Designing a nanobody against a BolA family protein

How can a binder cover greasy side chains while also accommodating the charged groups around them? That is the problem at this site on a BolA family transcriptional regulator from Betaproteobacteria, where aromatic and aliphatic residues lie beside arginines and carboxylates.

The target sequence is: MPVVDLIRERLQTLDPLVLEIGDESHLHKGHAGNTGGGHYAVLVVSRHFEGASRLNRQKTVKSLLKDLFSDGIIHALGIRAAAPDEYFHTAD

The starting nanobody is: QLQLVESGGGLVQAGGSMRLSCAASGSIIGALMGWHRQAPGKQRELVAAIFDDRTLYDDSVKGRFTISRDNTKNTVYLQMNSLKVEDTAVYYCARRDKSENFRLYWGQGTQVTVSS

This is the structural model for those sequences.
Amino acid sequence: MPVVDLIRERLQTLDPLVLEIGDESHLHKGHAGNTGGGHYAVLVVSRHFEGASRLNRQKTVKSLLKDLFSDGIIHALGIRAAAPDEYFHTAD
Amino acid sequence: QLQLVESGGGLVQAGGSMRLSCAASGSIIGALMGWHRQAPGKQRELVAAIFDDRTLYDDSVKGRFTISRDNTKNTVYLQMNSLKVEDTAVYYCARRDKSENFRLYWGQGTQVTVSS
């Protein structure tokens, strides 16, 4: 199963309205000795983030992916987490 | 220049049904589409949203309203059943692209009035 599909599967518990996942590993392959886990970016829009701090949103997403981090599958993860109403009102 | 045109609003008795339409001037594929409403003296609030096959509803309308879309007609619908007086508001169609710019577009709104 592709890593993107594993990430998508784990994040379904947030019942996301929007879930976009990118594999950014090709952007970081220039580092010597960096042959471990991949670099990913997620955009997740979910009611679970209503009222949550930026830090708590990061913790929530990372906890759902904990096995992928501990197994070395994910090396780095960029997280954009938003509640639905704020996502409609966020400027570029 | 993208435009959103709402239609279908009007006067309806409590308990009745009404269907709103939002016609977009371009493709809605890959966009987050939504319906918001603003009652007199209140802030605009999200009622329902749709992205791909996923939908979200405000708790006050869950089970009564259904958002849907027709990608071939670039149109989003809000089917409103079991209408209540508190559903009275101006209903706005909204679009947010997932592209880098994430531009936010609003329609002019359509009045829905539910009489007891």

All structures and binding changes here come from computation, not from experiment. Residues are numbered sequentially along each chain, without an antibody numbering scheme.

The site combines the target's helical residues P84, Y87 and F88 with its strand residues L17 and V18, bordered by its charged E20, R47, E50 and R80. The nanobody meets them with its framework and its three variable loops, the CDRs. Every swap is made in the nanobody, on the best version so far, called the working design.

1. Problem: R54 in CDR2 hydrogen-bonds to the backbone of target P16 and rests against target P16 and L17. What does R54→L do? Solution: It gives a predicted loss, so R54 stays. The variant cannot be placed reliably on the target. Leucine is greasy enough for these neighbors, but its side chain cannot donate a hydrogen bond, which may explain the cost.

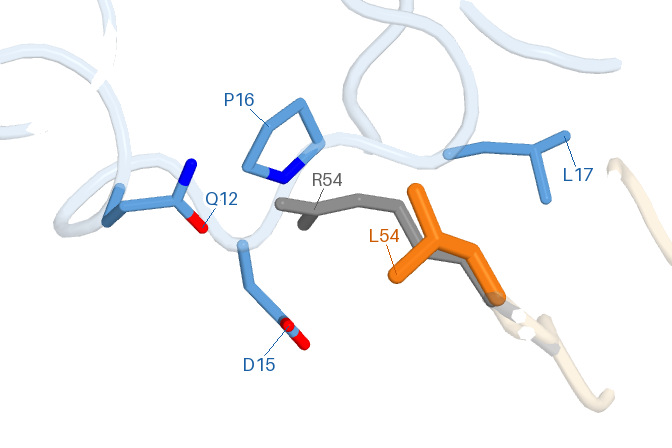
R54→L overlaid on the earlier pose, with the old side chain gray, the new one orange, and target Q12, D15, P16 and L17 blue. Each close-up shows one of several predicted models, with close polar atoms joined by dashes; only those that persist from model to model count as bonds in the text.

2. Problem: N101 in CDR3 only grazes target D92. How does the design fare with N101→P? Solution: Predicted binding is essentially unchanged, and the working design keeps asparagine. Proline makes no lasting contact with the target. The position seems to contribute little, and the loop apparently tolerates a more restricted backbone here.

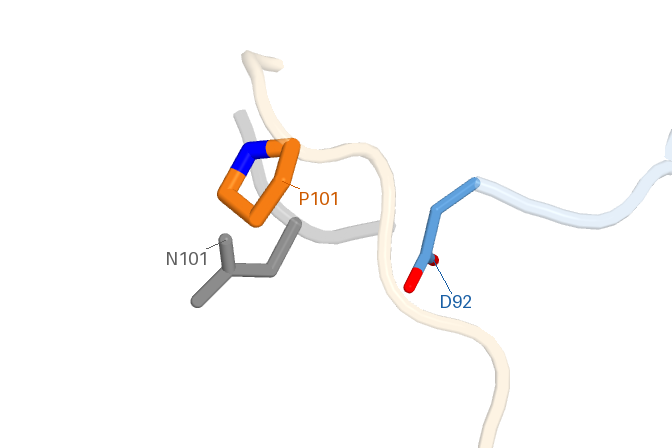
N101→P beside target D92.

3. Problem: R96 in CDR3 lies against target Y87 and F88 and hydrogen-bonds to the target backbone at Y87 and T90. What follows from R96→L? Solution: The swap is expected to hurt and is set aside. No dependable pose emerges. Arginine offers both a hydrocarbon stem for packing and a polar tip for backbone carbonyls, and leucine probably replaces only the stem.

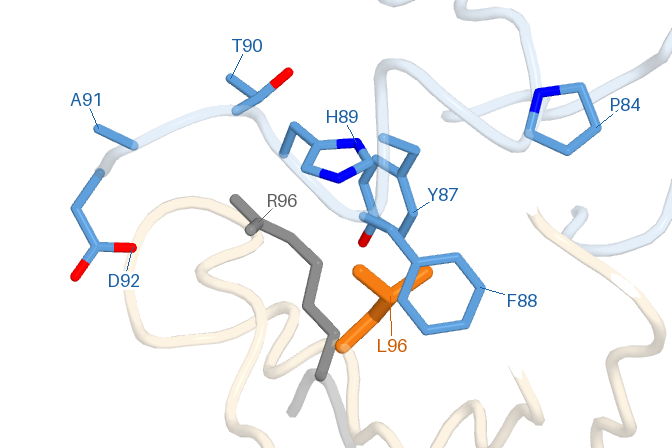
R96→L overlaid on the earlier pose, near target Y87, F88, T90 and D92.

4. Problem: E100 in CDR3 has no stable contact with the target. What happens when E100→R reverses its charge? Solution: The result is a predicted gain, and R100 enters the working design. Arginine makes no stable contact either, but binder R96 gains a hydrogen bond to target Y87, and binder F102 now touches target T90. Direct contacts at the swapped position do not explain this result. A shift in the loop, or less repulsion from the target's acidic groups, might contribute.

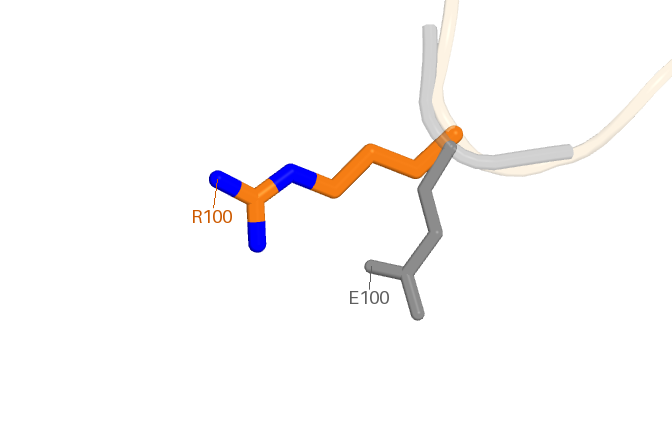
E100→R, with no target residue close enough to be drawn.

5. Problem: K98 in CDR3 lies against target E20 and forms a salt bridge with it. What is the effect of K98→Y? Solution: This design is expected to be a much weaker binder and is dropped. Its placement on the target is uncertain. Tyrosine cannot form the salt bridge, but that need not be the cause, since its large, rigid ring may simply fit poorly here.

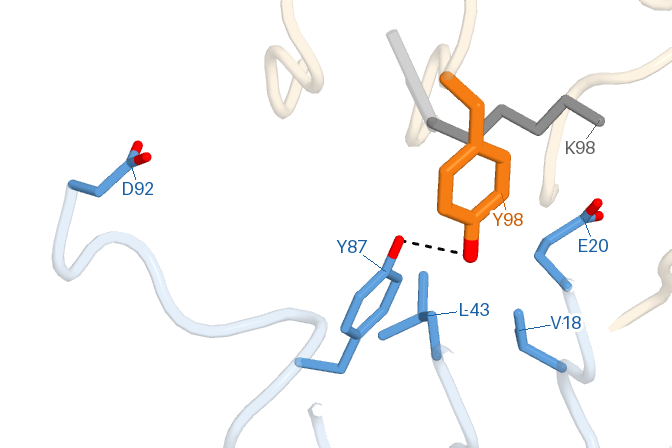
K98→Y with target V18, E20, L43, Y87 and D92.

6. Problem: F51 in CDR2 sits against target V18. How does the interface respond to F51→D? Solution: There is a large predicted loss, so phenylalanine remains. The model finds no convincing bound arrangement. Aspartate probably removes a hydrophobic contact while placing a charge, which prefers water, beside a nonpolar valine.

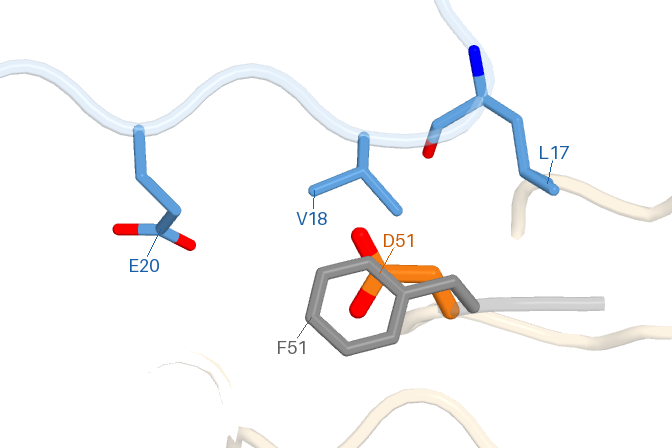
F51→D near target L17, V18 and E20.

7. Problem: L104 in CDR3 touches target F88 and H89. What comes of shortening it with L104→V? Solution: The swap is computed to be about neutral and is not carried forward. Valine still reaches target F88, although the contact with target H89 goes, as does a hydrogen bond from binder R96 to target Y87. Keeping a nonpolar group against the phenylalanine ring appears to be enough.

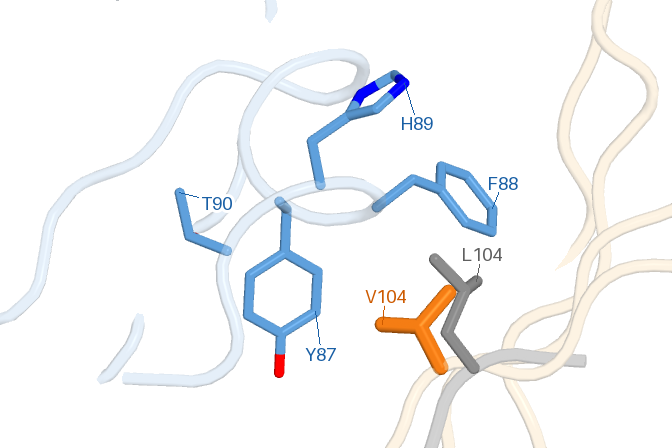
L104→V with target Y87, F88, H89 and T90.

8. Problem: G34 in CDR1 makes only glancing contact with target F88. What does G34→M bring? Solution: It is computed to be strongly unfavorable, and glycine stays. No trustworthy pose is obtained. Binder L32, H36 and A94 already gather around target F88, so the absence of a side chain may be what leaves room for that ring. Methionine would plausibly crowd it out.

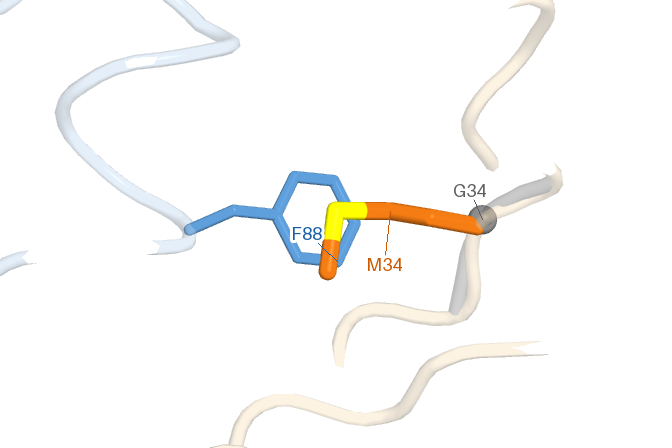
G34→M overlaid on the earlier pose, beside target F88.

9. Problem: Binder R54 still touches target P16 and hydrogen-bonds to its backbone. How does R54→E compare with the working design? Solution: A weaker binder is expected, so arginine is retained. The bound geometry is again unresolved. Glutamate is polar, but like leucine it offers no side-chain donor to a backbone carbonyl, which suggests a common cause for the two results.

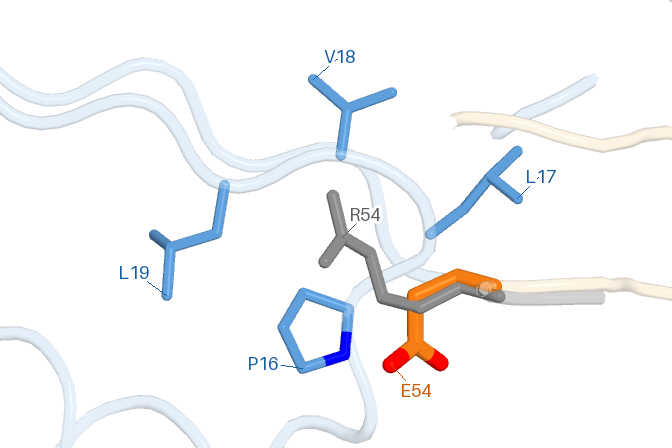
R54→E near target P16, L17, V18 and L19.

10. Problem: L56 in CDR2 nestles among target L17, R47 and P84. Where does L56→A leave the design? Solution: The swap is expected to hurt greatly and is rejected. The complex cannot be modelled with confidence. Leucine spans residues from separate stretches of the target chain, and a lone methyl group probably leaves a gap between them.

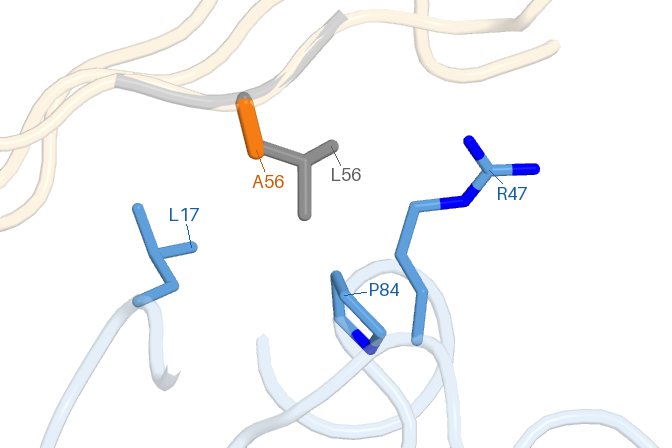
L56→A overlaid on the earlier pose, with target L17, R47 and P84.

11. Problem: Binder R96 now has a salt bridge to target D92 and an extra hydrogen bond to target Y87, alongside its original packing and backbone bonds. What does R96→V do? Solution: It brings a predicted loss, and R96 remains. The variant has no well-defined pose. Valine and leucine both lack arginine's reach and hydrogen-bonding tip, so nonpolar contact alone seems insufficient here.

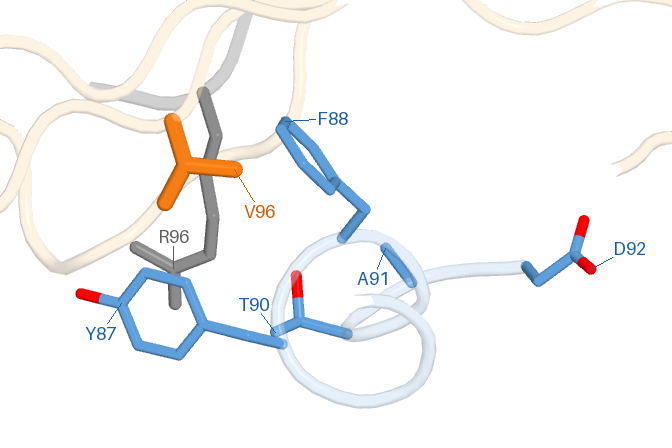
R96→V with target Y87, F88, T90, A91 and D92.

12. Problem: Binder K98 retains its packing and salt bridge with target E20. What is the outcome of K98→V? Solution: This design is expected to be a stronger binder and becomes the working design. Valine settles against target V18, as does binder L32. Several contacts disappear: the salt bridge, a backbone hydrogen bond from binder Y57 to target R47, and the two contacts that arrived with R100. Binder R96 also comes near the like-charged target R80. Compact hydrophobic packing seems to outweigh these costs, perhaps because a salt bridge competing with water is worth little. The contrast with tyrosine suggests that size and shape matter more here than charge.

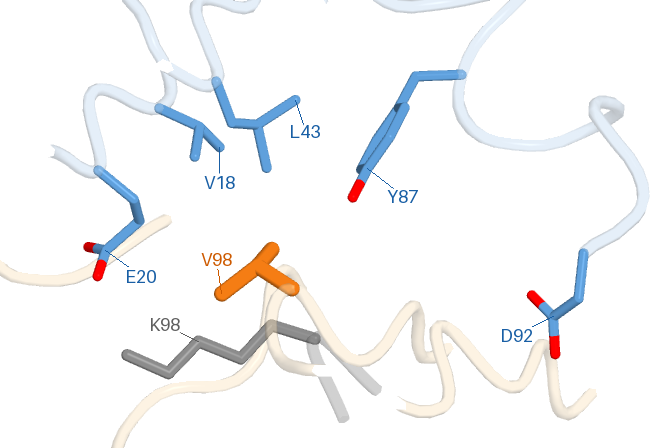
K98→V with target V18, E20, L43, Y87 and D92.

13. Problem: In the working design, binder L56 contacts target R47 and P84. What results from L56→Y? Solution: The swap is computed to be favorable and is kept. Tyrosine holds both contacts, reaches target L17 and hydrogen-bonds to target E50, while binder Y57 regains its backbone bond to target R47. The ring probably fills the space that alanine would leave empty, and its hydroxyl suits the polar edge of the site.

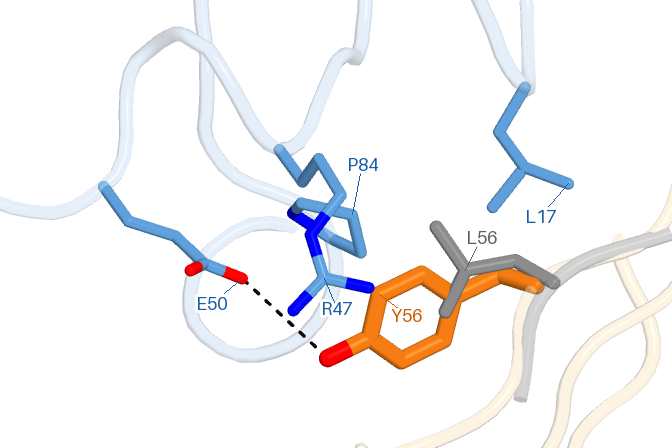
L56→Y among target L17, R47, E50 and P84.

14. Problem: S99 in CDR3 makes no persistent contact with the target. What difference does S99→V make? Solution: Predicted binding stays about level, so serine is retained. Valine touches target E20, while binder F102 loses its contact with target R80. These changes may cancel, or both may be minor, since a nonpolar group has little to offer a carboxylate.

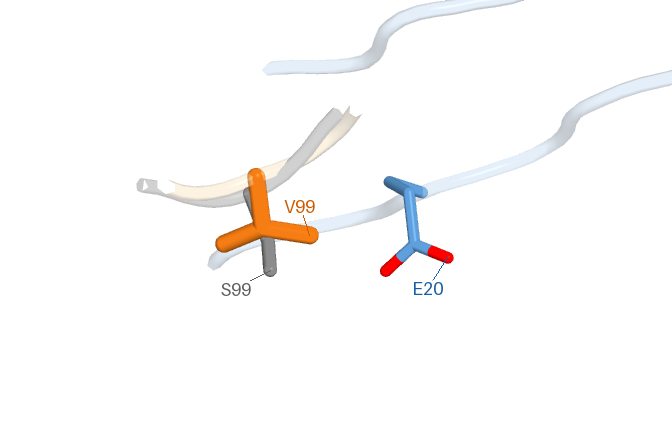
S99→V beside target E20.

15. Problem: A49 in CDR2 presses against target F88. How does A49→F turn out? Solution: The predicted loss is large, and alanine stays. No credible pose is found. Two aromatic rings can pack well when there is space, but a position where a methyl group already meets the target probably has none to spare.

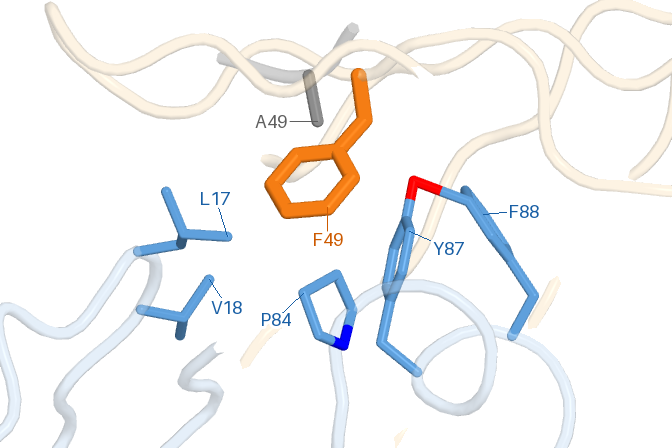
A49→F with target L17, V18, P84, Y87 and F88.

16. Problem: F102 in CDR3 leans on target R80 and D92. What happens with F102→E? Solution: The swap is expected to help, and E102 joins the working design. Glutamate forms a salt bridge with target R80 and a hydrogen bond to target Y87, and binder R96 gains contact with target A91. A carboxylate seems to match this polar corner better than a phenyl ring. It may also ease the repulsion between binder R96 and target R80.

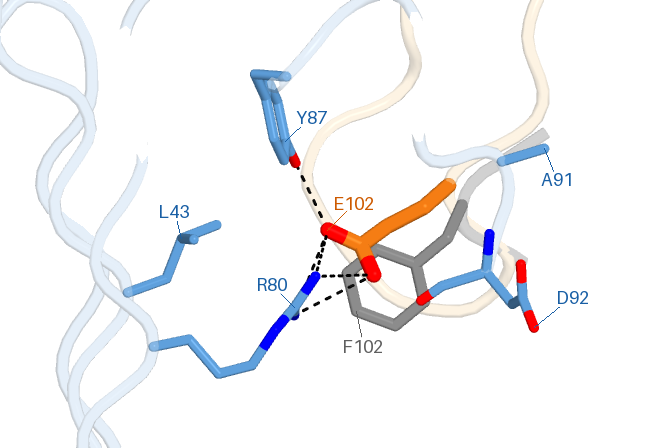
F102→E with target L43, R80, Y87, A91 and D92.

17. Problem: Binder A49 still contacts target F88. What does a flexible, charged side chain do there, as in A49→K? Solution: It is computed to be highly unfavorable, leaving the working design unchanged. The variant's position on the target is unclear. Burying a charge could add to the penalty, but the similar result with phenylalanine points to size as the shared difficulty.

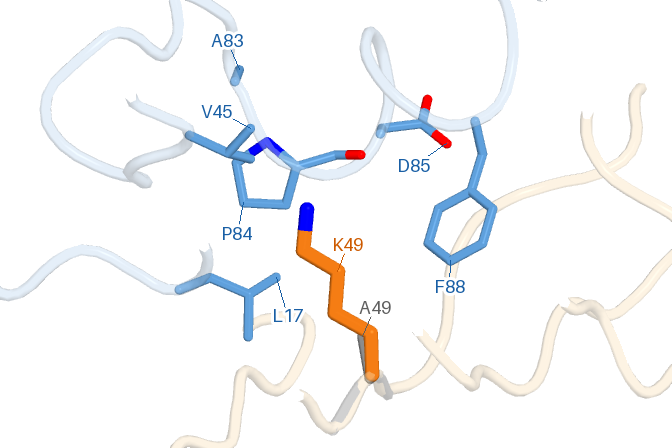
A49→K overlaid on the earlier pose, near target L17, V45, P84 and F88.

The best design of the series carries E100→R + K98→V + L56→Y + F102→E. It is expected to be a much stronger binder than the start, and its interface is modelled with confidence.

Its sequence is: QLQLVESGGGLVQAGGSMRLSCAASGSIIGALMGWHRQAPGKQRELVAAIFDDRTYYDDSVKGRFTISRDNTKNTVYLQMNSLKVEDTAVYYCARRDVSRNERLYWGQGTQVTVSS

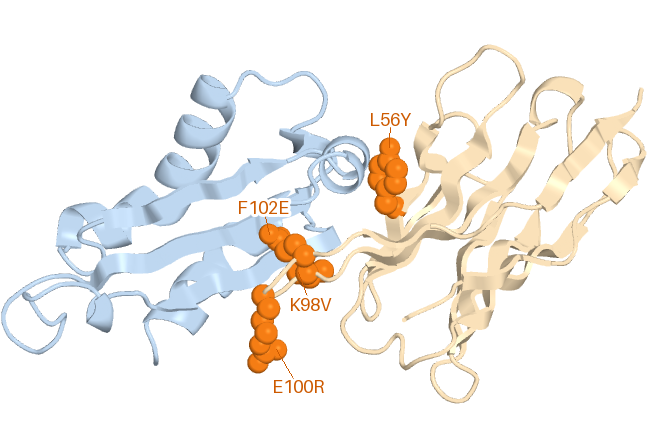
The final complex, with the target pale blue, the binder pale orange and the side chains that differ from the start as orange spheres.

What, then, does this target want from a binder? The predictions favor a close-fitting pocket for target F88, lined by binder L32, H36, L46, A49, A94, R96 and L104. Within and beside it, they favor tiny residues at binder positions 34 and 49, and accept either leucine or valine at 104. Next to the pocket, they favor hydrophobic cover for the target's L17 and V18, supplied by binder F51, a compact valine at 98 and a tyrosine at 56 that also reaches target E50.

Around the rim, the predictions favor matched polar groups: binder arginines at 54 and 96 to bond with the target backbone, and glutamate at 102 to meet target R80 and Y87. They also prefer arginine to glutamate at binder position 100, although neither makes steady contact. The changes to avoid in the binder, on these predictions, are bulk at 34 or 49, tyrosine at 98, aspartate at 51, trimming 56 to alanine, and giving up the arginine at 54 or 96.